# Substitutions in a nanobody designed against a mycobacterial stress-response A/B barrel protein

The nanobody (VHH) covered a largely helical surface, with an adjoining loop and strand, on a stress-response A/B barrel domain-containing protein from Mycobacteriaceae. All structures and outcomes described here were computational predictions, untested by experiment.

Target sequence: MPFTHIVMFKWKDESFAGQPVADALQAVVATVDGVQSYVCGPDINFSPGSVDFAVVGTFDDRDSFVAYRDHPEHQRIINEMIVPNLDTRTVAQLES

Starting nanobody: EVQLVESGGGLVQAGGSLRLSCVASGIIFDDNYHAWYRQPPGNERDWVATITPTVPLEADSVKGRFTVSRDNAKNTLYLQMNSLEPEDTATYYCWDLDHVIWGQGTLVTVSS

This is the structural model for those sequences.
Amino acid sequence: MPFTHIVMFKWKDESFAGQPVADALQAVVATVDGVQSYVCGPDINFSPGSVDFAVVGTFDDRDSFVAYRDHPEHQRIINEMIVPNLDTRTVAQLES
Amino acid sequence: EVQLVESGGGLVQAGGSLRLSCVASGIIFDDNYHAWYRQPPGNERDWVATITPTVPLEADSVKGRFTVSRDNAKNTLYLQMNSLEPEDTATYYCWDLDHVIWGQGTLVTVSS
Repeated sequence: MPFTHIVMFKWKDESFAGQPVADALQAVVATVDGVQSYVCGPDINFSPGSVDFAVVGTFDDRDSFVAYRDHPEHQRIINEMIVPNLDTRTVAQLES
Repeated sequence: EVQLVESGGGLVQAGGSLRLSCVASGIIFDDNYHAWYRQPPGNERDWVATITPTVPLEADSVKGRFTVSRDNAKNTLYLQMNSLEPEDTATYYCWDLDHVIWGQGTLVTVSS
């Protein structure tokens, strides 16, 4: 059953550049099996009140998502790039 | 209410060892992601180590010297720090990713 993971960030400092985070995440995704689609990056601020960064990834199943989640390079991105700059994190997860 | 409380900081001589503790309330440390960060004086907060459901991860600067562990019976995360260097001087913070919450910090001072 395809598993869709959605996460949104707001940064402590709105001037923080999210593109290096997006580039690093895409590099990890390129090495992980079971990814059907993966879009991430800085929010374009089209609508008022939007977030600063978003990730939408769809995986073959829960196990494919867990392999991505627990991947050491993914965890390093979270620990070194995201958490130090993070104000809020909002998560939604769906199955289809 | 989720709270994280660090303890075990203090003054230690270079080459020495220290064990930090982080006691959680309002959550169970079981299969969650928890981390240690540190903020050296006048610097940004840096990642130190993360415990995961699979294998612990450590920053390159502390690899081989620091070990993160968890005691589920005491709902406590630990950081064992060995071979301490003056550059390890910092306030150490406990972090929980799922709740996006920090502890208050515990100061470690490593003297030469």

Residues were numbered sequentially along each chain, without an antibody numbering scheme. Initially, binder Y33 (CDR1), T50 and L57 (CDR2), and framework residues Y37 and W47 met the helical surface from target R69 to V83. Binder W95, L97, D98 and V100 (CDR3) and framework W102 covered target I78, V83, L86 and R89. Each step made one substitution in the current lead, the best design up to that point, and was compared with it.

## 1. L57->Y

Consider L57->Y, which left predicted binding about the same. Like leucine, the CDR2 tyrosine rested on target P72 and Q75. It added a hydrogen bond to the backbone of target D70, and binder T54 also bonded to D70, while binder L97 lost touch with target I78. These changes brought no net benefit, and leucine was kept.

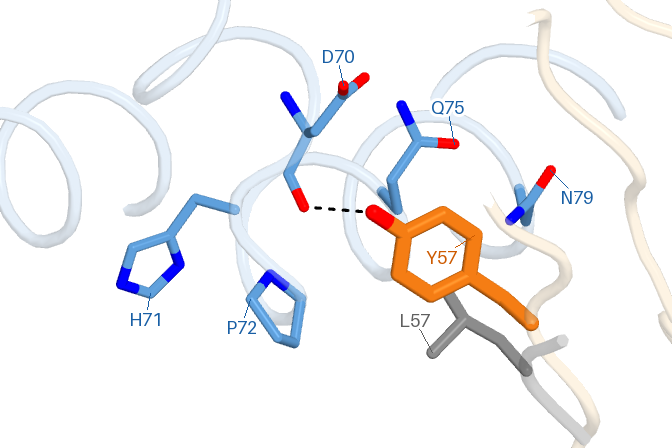
L57->Y near target D70, P72 and Q75, with the old side chain gray, the new one orange and target residues blue. Dashes in these pictures mark polar contacts in a single prediction; the text counts only contacts that most of the models share.

## 2. E58->D

Variant E58->D behaved in the model as a binder equivalent to the current lead. The CDR2 glutamate had only grazed target R76, whereas the shorter aspartate reached it through a backbone hydrogen bond. The position appeared peripheral, and glutamate stayed.

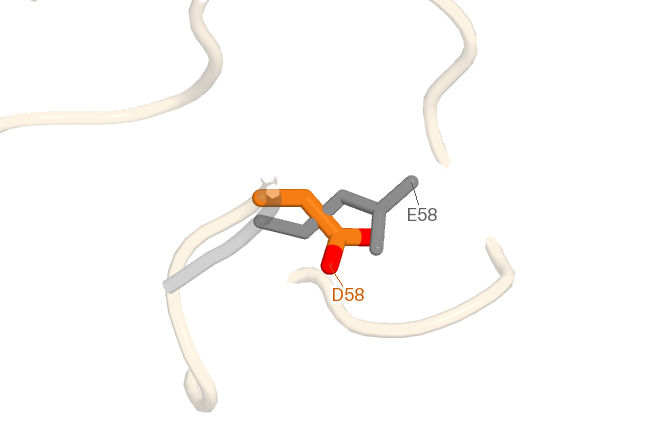
E58->D, with no target residue close enough to be drawn.

## 3. L97->E

It seemed that L97->E lowered predicted affinity. In CDR3, leucine had lain against target I78 and R89. Glutamate stayed against R89 and formed a salt bridge with it, but gave up I78, and binder L57 lost target P72. A charge pair may have been poor compensation for placing a carboxylate beside nonpolar surface. The substitution was dropped.

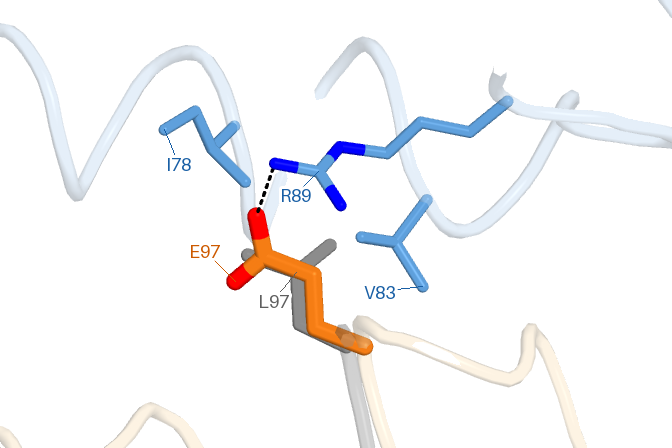
L97->E near target I78, V83 and R89.

## 4. T50->I

Consider T50->I, which sharply worsened predicted binding. The CDR2 threonine had been hydrogen-bonded to target N79, and isoleucine, though similarly branched, had no hydroxyl to offer. The variant could not be placed reliably on the target and was discarded.

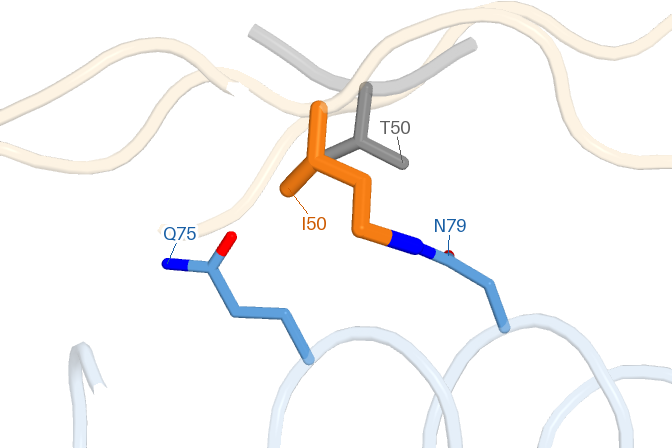
T50->I near target Q75 and N79.

## 5. T50->Y

Variant T50->Y behaved as a severely compromised binder in the prediction, again without a dependable pose. Tyrosine carried a hydroxyl, but at the end of a large ring, probably too far out to reproduce the bond to target N79. Threonine was retained.

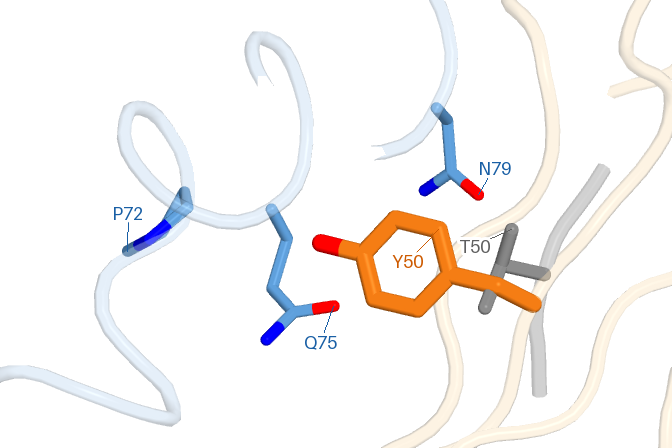
T50->Y near target P72, Q75 and N79.

## 6. V100->R

It appeared that V100->R left predicted affinity far lower. The CDR3 valine had sat against target R89. A long, positive side chain could have crowded or repelled that arginine, although the variant's placement was too uncertain to tell. Valine remained.

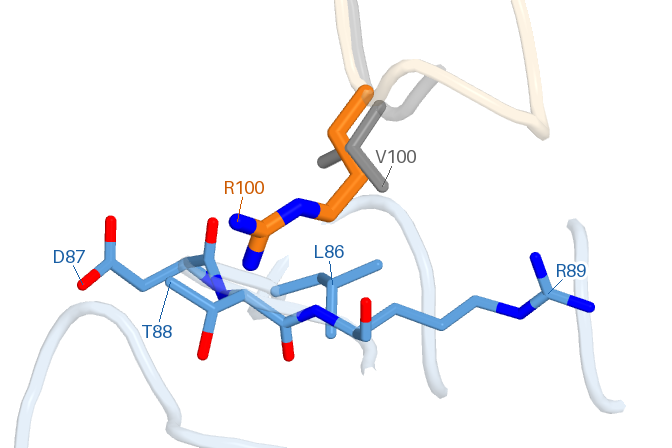
V100->R, laid onto the earlier design's pose, near target L86, D87, T88 and R89.

## 7. T50->L

Consider T50->L, which greatly weakened modelled binding and was rejected. No trustworthy binding arrangement emerged. All three replacements had added bulk and removed the hydroxyl close to the backbone, so size, the bond to target N79, or both could have mattered.

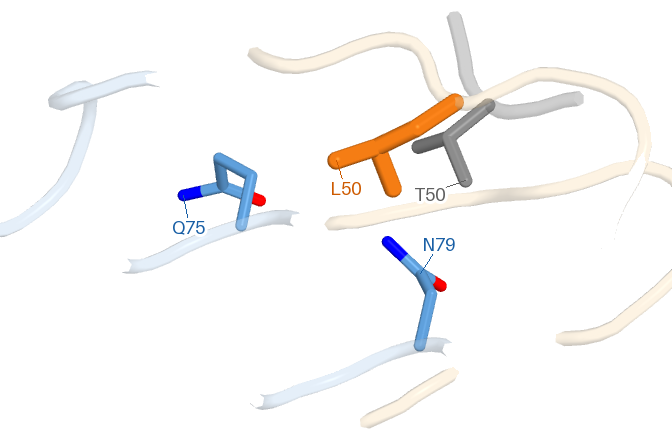
T50->L near target Q75 and N79.

## 8. V100->P

Variant V100->P was predicted to be a much poorer binder and was set aside. Valine's contact with target R89 gave way to an uncertain pose. Proline restricts the backbone and lacks an amide hydrogen, so it may have distorted CDR3.

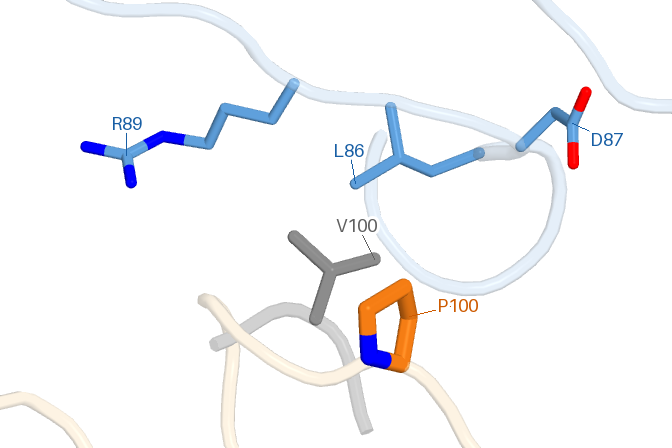
V100->P near target L86, D87 and R89.

## 9. V100->E

It seemed that V100->E reduced computed affinity. Glutamate preserved the packing on target R89 and added a hydrogen bond to its backbone. However, binder W95 parted from target L86, and binder L97 from target I78. The new bond apparently did not offset looser nonpolar packing, and valine was kept.

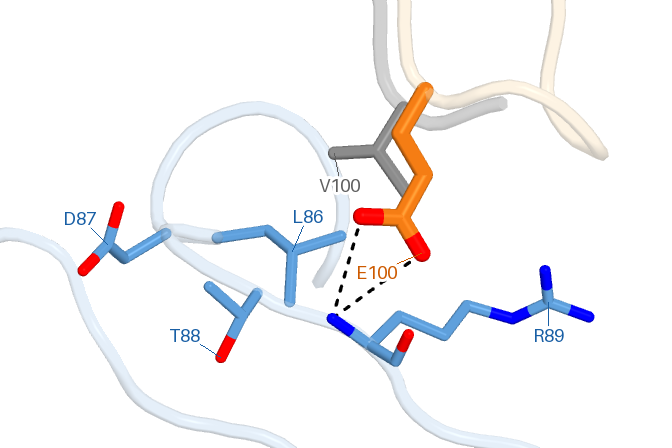
V100->E near target L86, D87, T88 and R89.

## 10. D98->Q

Consider D98->Q, which made little difference to predicted binding. The CDR3 aspartate had formed a salt bridge with target R89, whereas neutral glutamine only brushed it. Binder L57 and L97 also lost target P72 and I78, respectively. The salt bridge thus appeared dispensable in this design, although aspartate stayed.

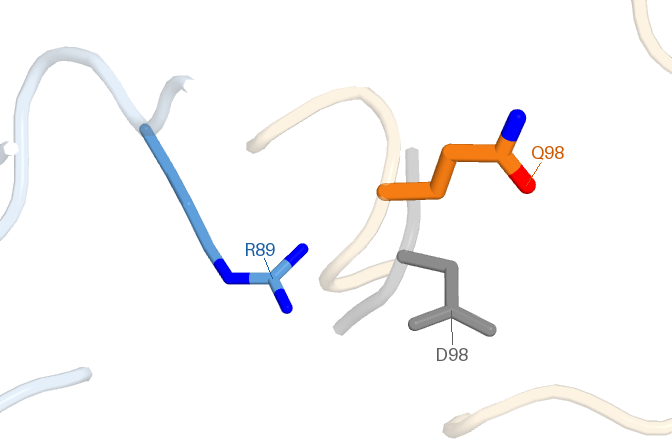
D98->Q near target R89.

## 11. Y33->Q

Variant Y33->Q behaved as a greatly improved binder in the model. The CDR1 tyrosine had hydrogen-bonded to target R69 and D70 and leaned on R69 and Q75. Glutamine exchanged these contacts for a hydrogen bond to target N79. A slimmer, flexible amide may have let the nanobody settle more comfortably against the polar helical surface, despite touching less of it at this position. This variant became the current lead.

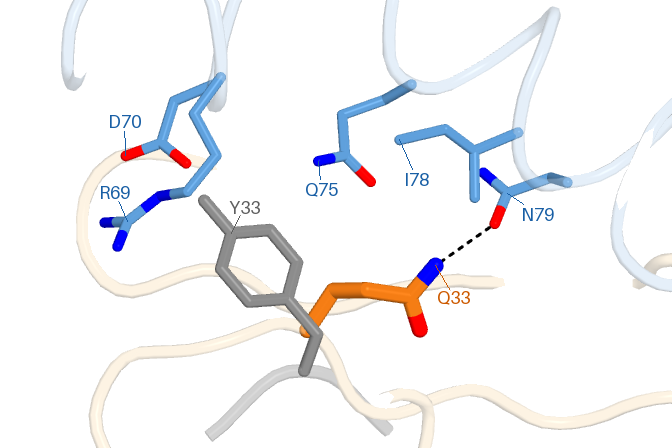
Y33->Q near target R69, D70, Q75, I78 and N79.

## 12. L97->F

It appeared that L97->F left predicted affinity lower. Phenylalanine kept leucine's contacts with target I78 and R89 and extended to V83 and L86, while binder Q33 gained packing on target Q75. The broader contacts did not explain the decline, though a rigid ring may have fitted awkwardly. Leucine was retained.

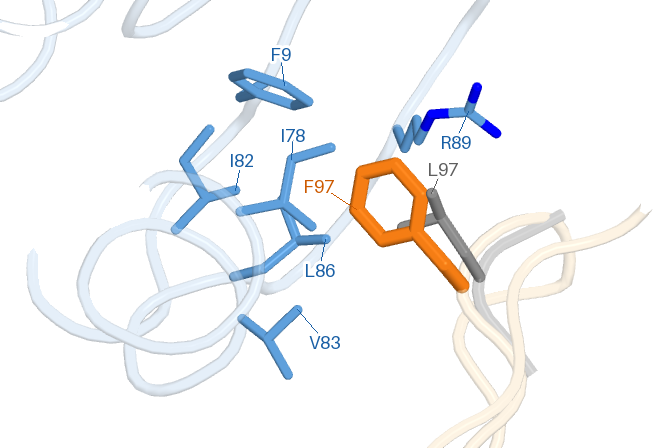
L97->F near target F9, I78, I82, V83, L86 and R89.

## 13. L97->R

Consider L97->R, which left modelled binding roughly unchanged. Arginine lay along target R89 despite their like charges, but no longer touched I78, and binder W95 lost target L86. Its long, flexible stem may have partly stood in for leucine. It was not adopted.

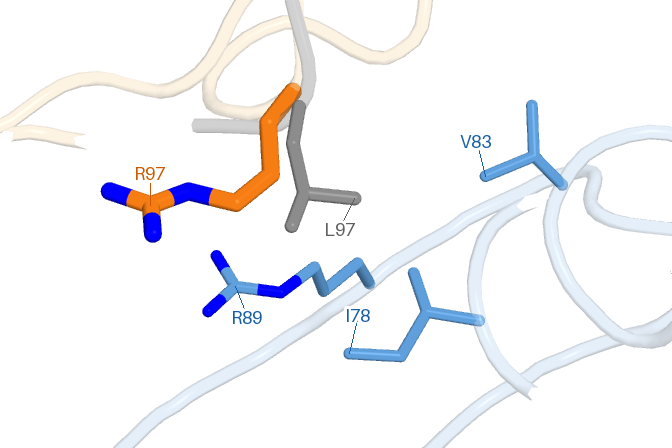
L97->R near target I78, V83 and R89.

## 14. L97->Y

Variant L97->Y behaved as a compromised binder in the prediction and was dropped. Like phenylalanine, tyrosine added target V83 and L86 to leucine's contacts with I78 and R89. Binder K63 also came near the like-charged target R76. The shared outcome suggested that aromatic rings suited this position poorly.

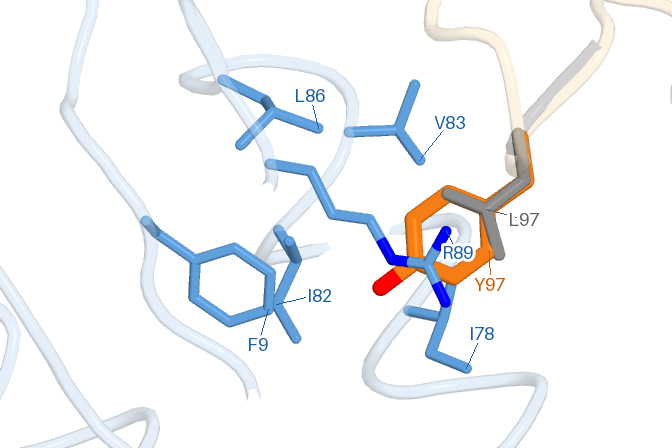
L97->Y near target F9, I78, I82, V83, L86 and R89.

## 15. V100->Y

It seemed that V100->Y left predicted affinity much lower. In the current lead, valine touched target L86 and R89, and tyrosine did likewise. However, binder W95 lost target L86, binder L97 lost target R89, and the salt bridge from binder D98 broke. New contacts from binder Q33 to target R69 and binder Y37 to target N79 did not compensate. The ring probably displaced its CDR3 neighbours, and valine stayed.

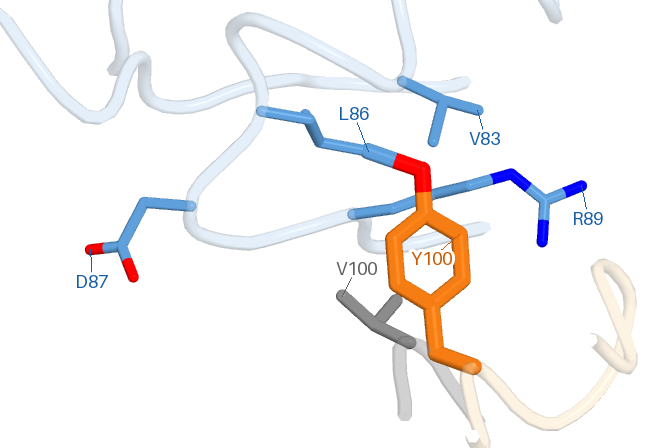
V100->Y near target V83, L86, D87 and R89.

## 16. H34->L

Consider H34->L, which improved predicted binding. Neither histidine nor leucine at this CDR1 position made steady contact with the target, so the contacts did not account for the gain. Leucine might have packed better within the nanobody and steadied the neighbouring Q33. The variant became the current lead, carrying both Q33 and L34.

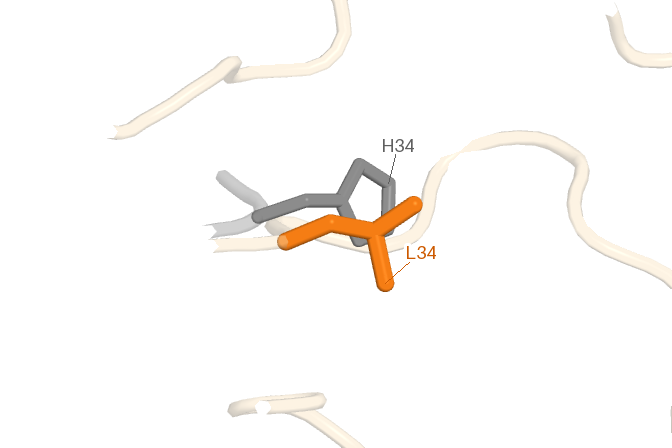
H34->L, with no target residue close enough to be drawn.

## 17. T54->F

Variant T54->F was predicted to bind about as well as the current lead. In CDR2, threonine's hydrogen bond to target R69 was traded for ring packing on target V66. Binder Q33 and T52 gained packing on target R69 and Q75, respectively, while binder V100 lost target L86. The changes apparently balanced, and threonine was kept.

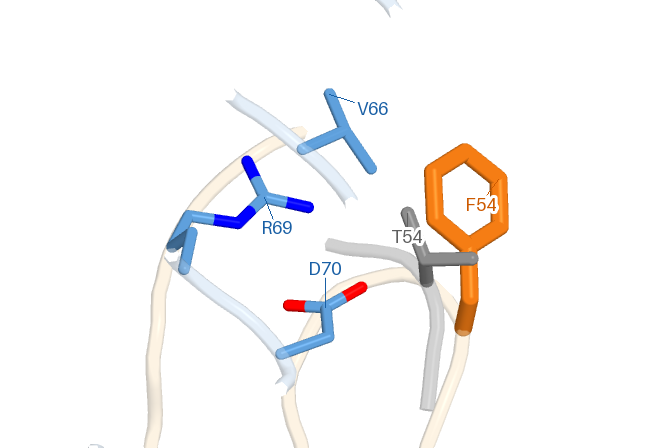
T54->F near target V66, R69 and D70.

## 18. L97->A

It appeared that L97->A left predicted affinity far lower. Alanine lost leucine's packing on target I78 and R89, making only a backbone hydrogen bond to R89. A methyl group was probably too small to cover this surface, and the substitution was rejected.

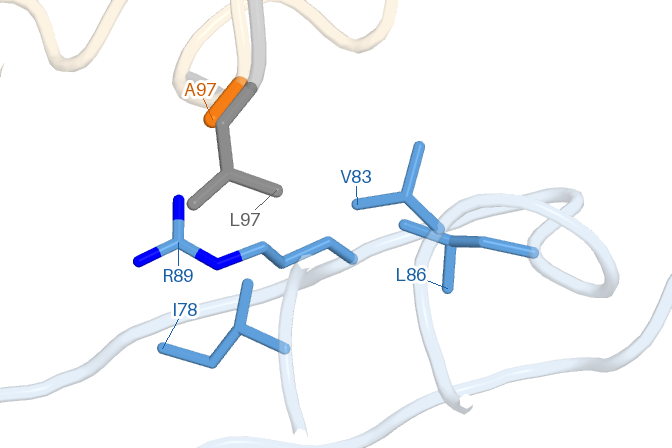
L97->A near target I78, V83, L86 and R89.

## Final design

The best design overall combined Y33->Q and H34->L and was predicted to bind far better than the starting nanobody.

Final nanobody: EVQLVESGGGLVQAGGSLRLSCVASGIIFDDNQLAWYRQPPGNERDWVATITPTVPLEADSVKGRFTVSRDNAKNTLYLQMNSLEPEDTATYYCWDLDHVIWGQGTLVTVSS

Its interface was modelled with confidence. Binder Q33 now hydrogen-bonded to target Q75 instead of N79. In CDR2, T52 and T54 bonded to target D70 and R69, respectively, with binder P53 and V55 packed alongside.

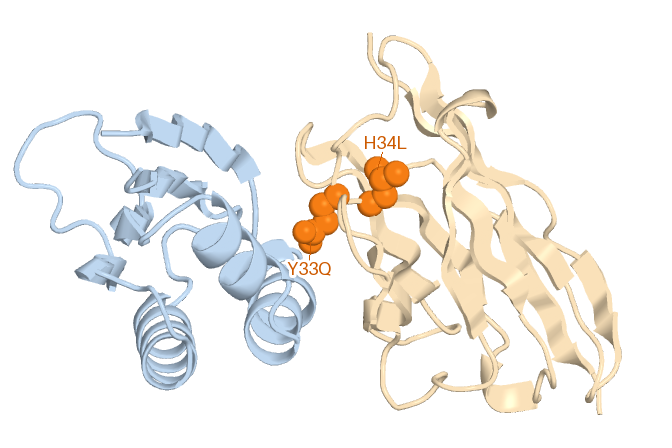
The whole final complex, with the target pale blue, the binder pale orange and side chains differing from the start as orange spheres.

## What the predictions favored for this target

On the helical surface, the predictions favored compact polar side chains: glutamine over tyrosine at binder position 33, and threonine at 50, bonded to target N79. Binder Y37 and W47 flanked that asparagine, while binder W95 and W102 covered target V83, although none of these aromatic residues was varied. Away from the contacts, leucine was preferred to histidine at binder position 34.

Around target I78, L86 and R89, the predictions favored moderately sized aliphatic side chains. Valine at binder position 100 outperformed every replacement tried. Leucine suited position 97, where only arginine matched it. Binder positions 54, 57, 58 and 98 each tolerated the one alternative examined.

The choices to avoid were bulkier residues at binder position 50, aromatic rings or glutamate at 97 and 100, alanine at 97, and proline or arginine at 100. Additional contacts, even a salt bridge to target R89, did not by themselves signal better predicted binding.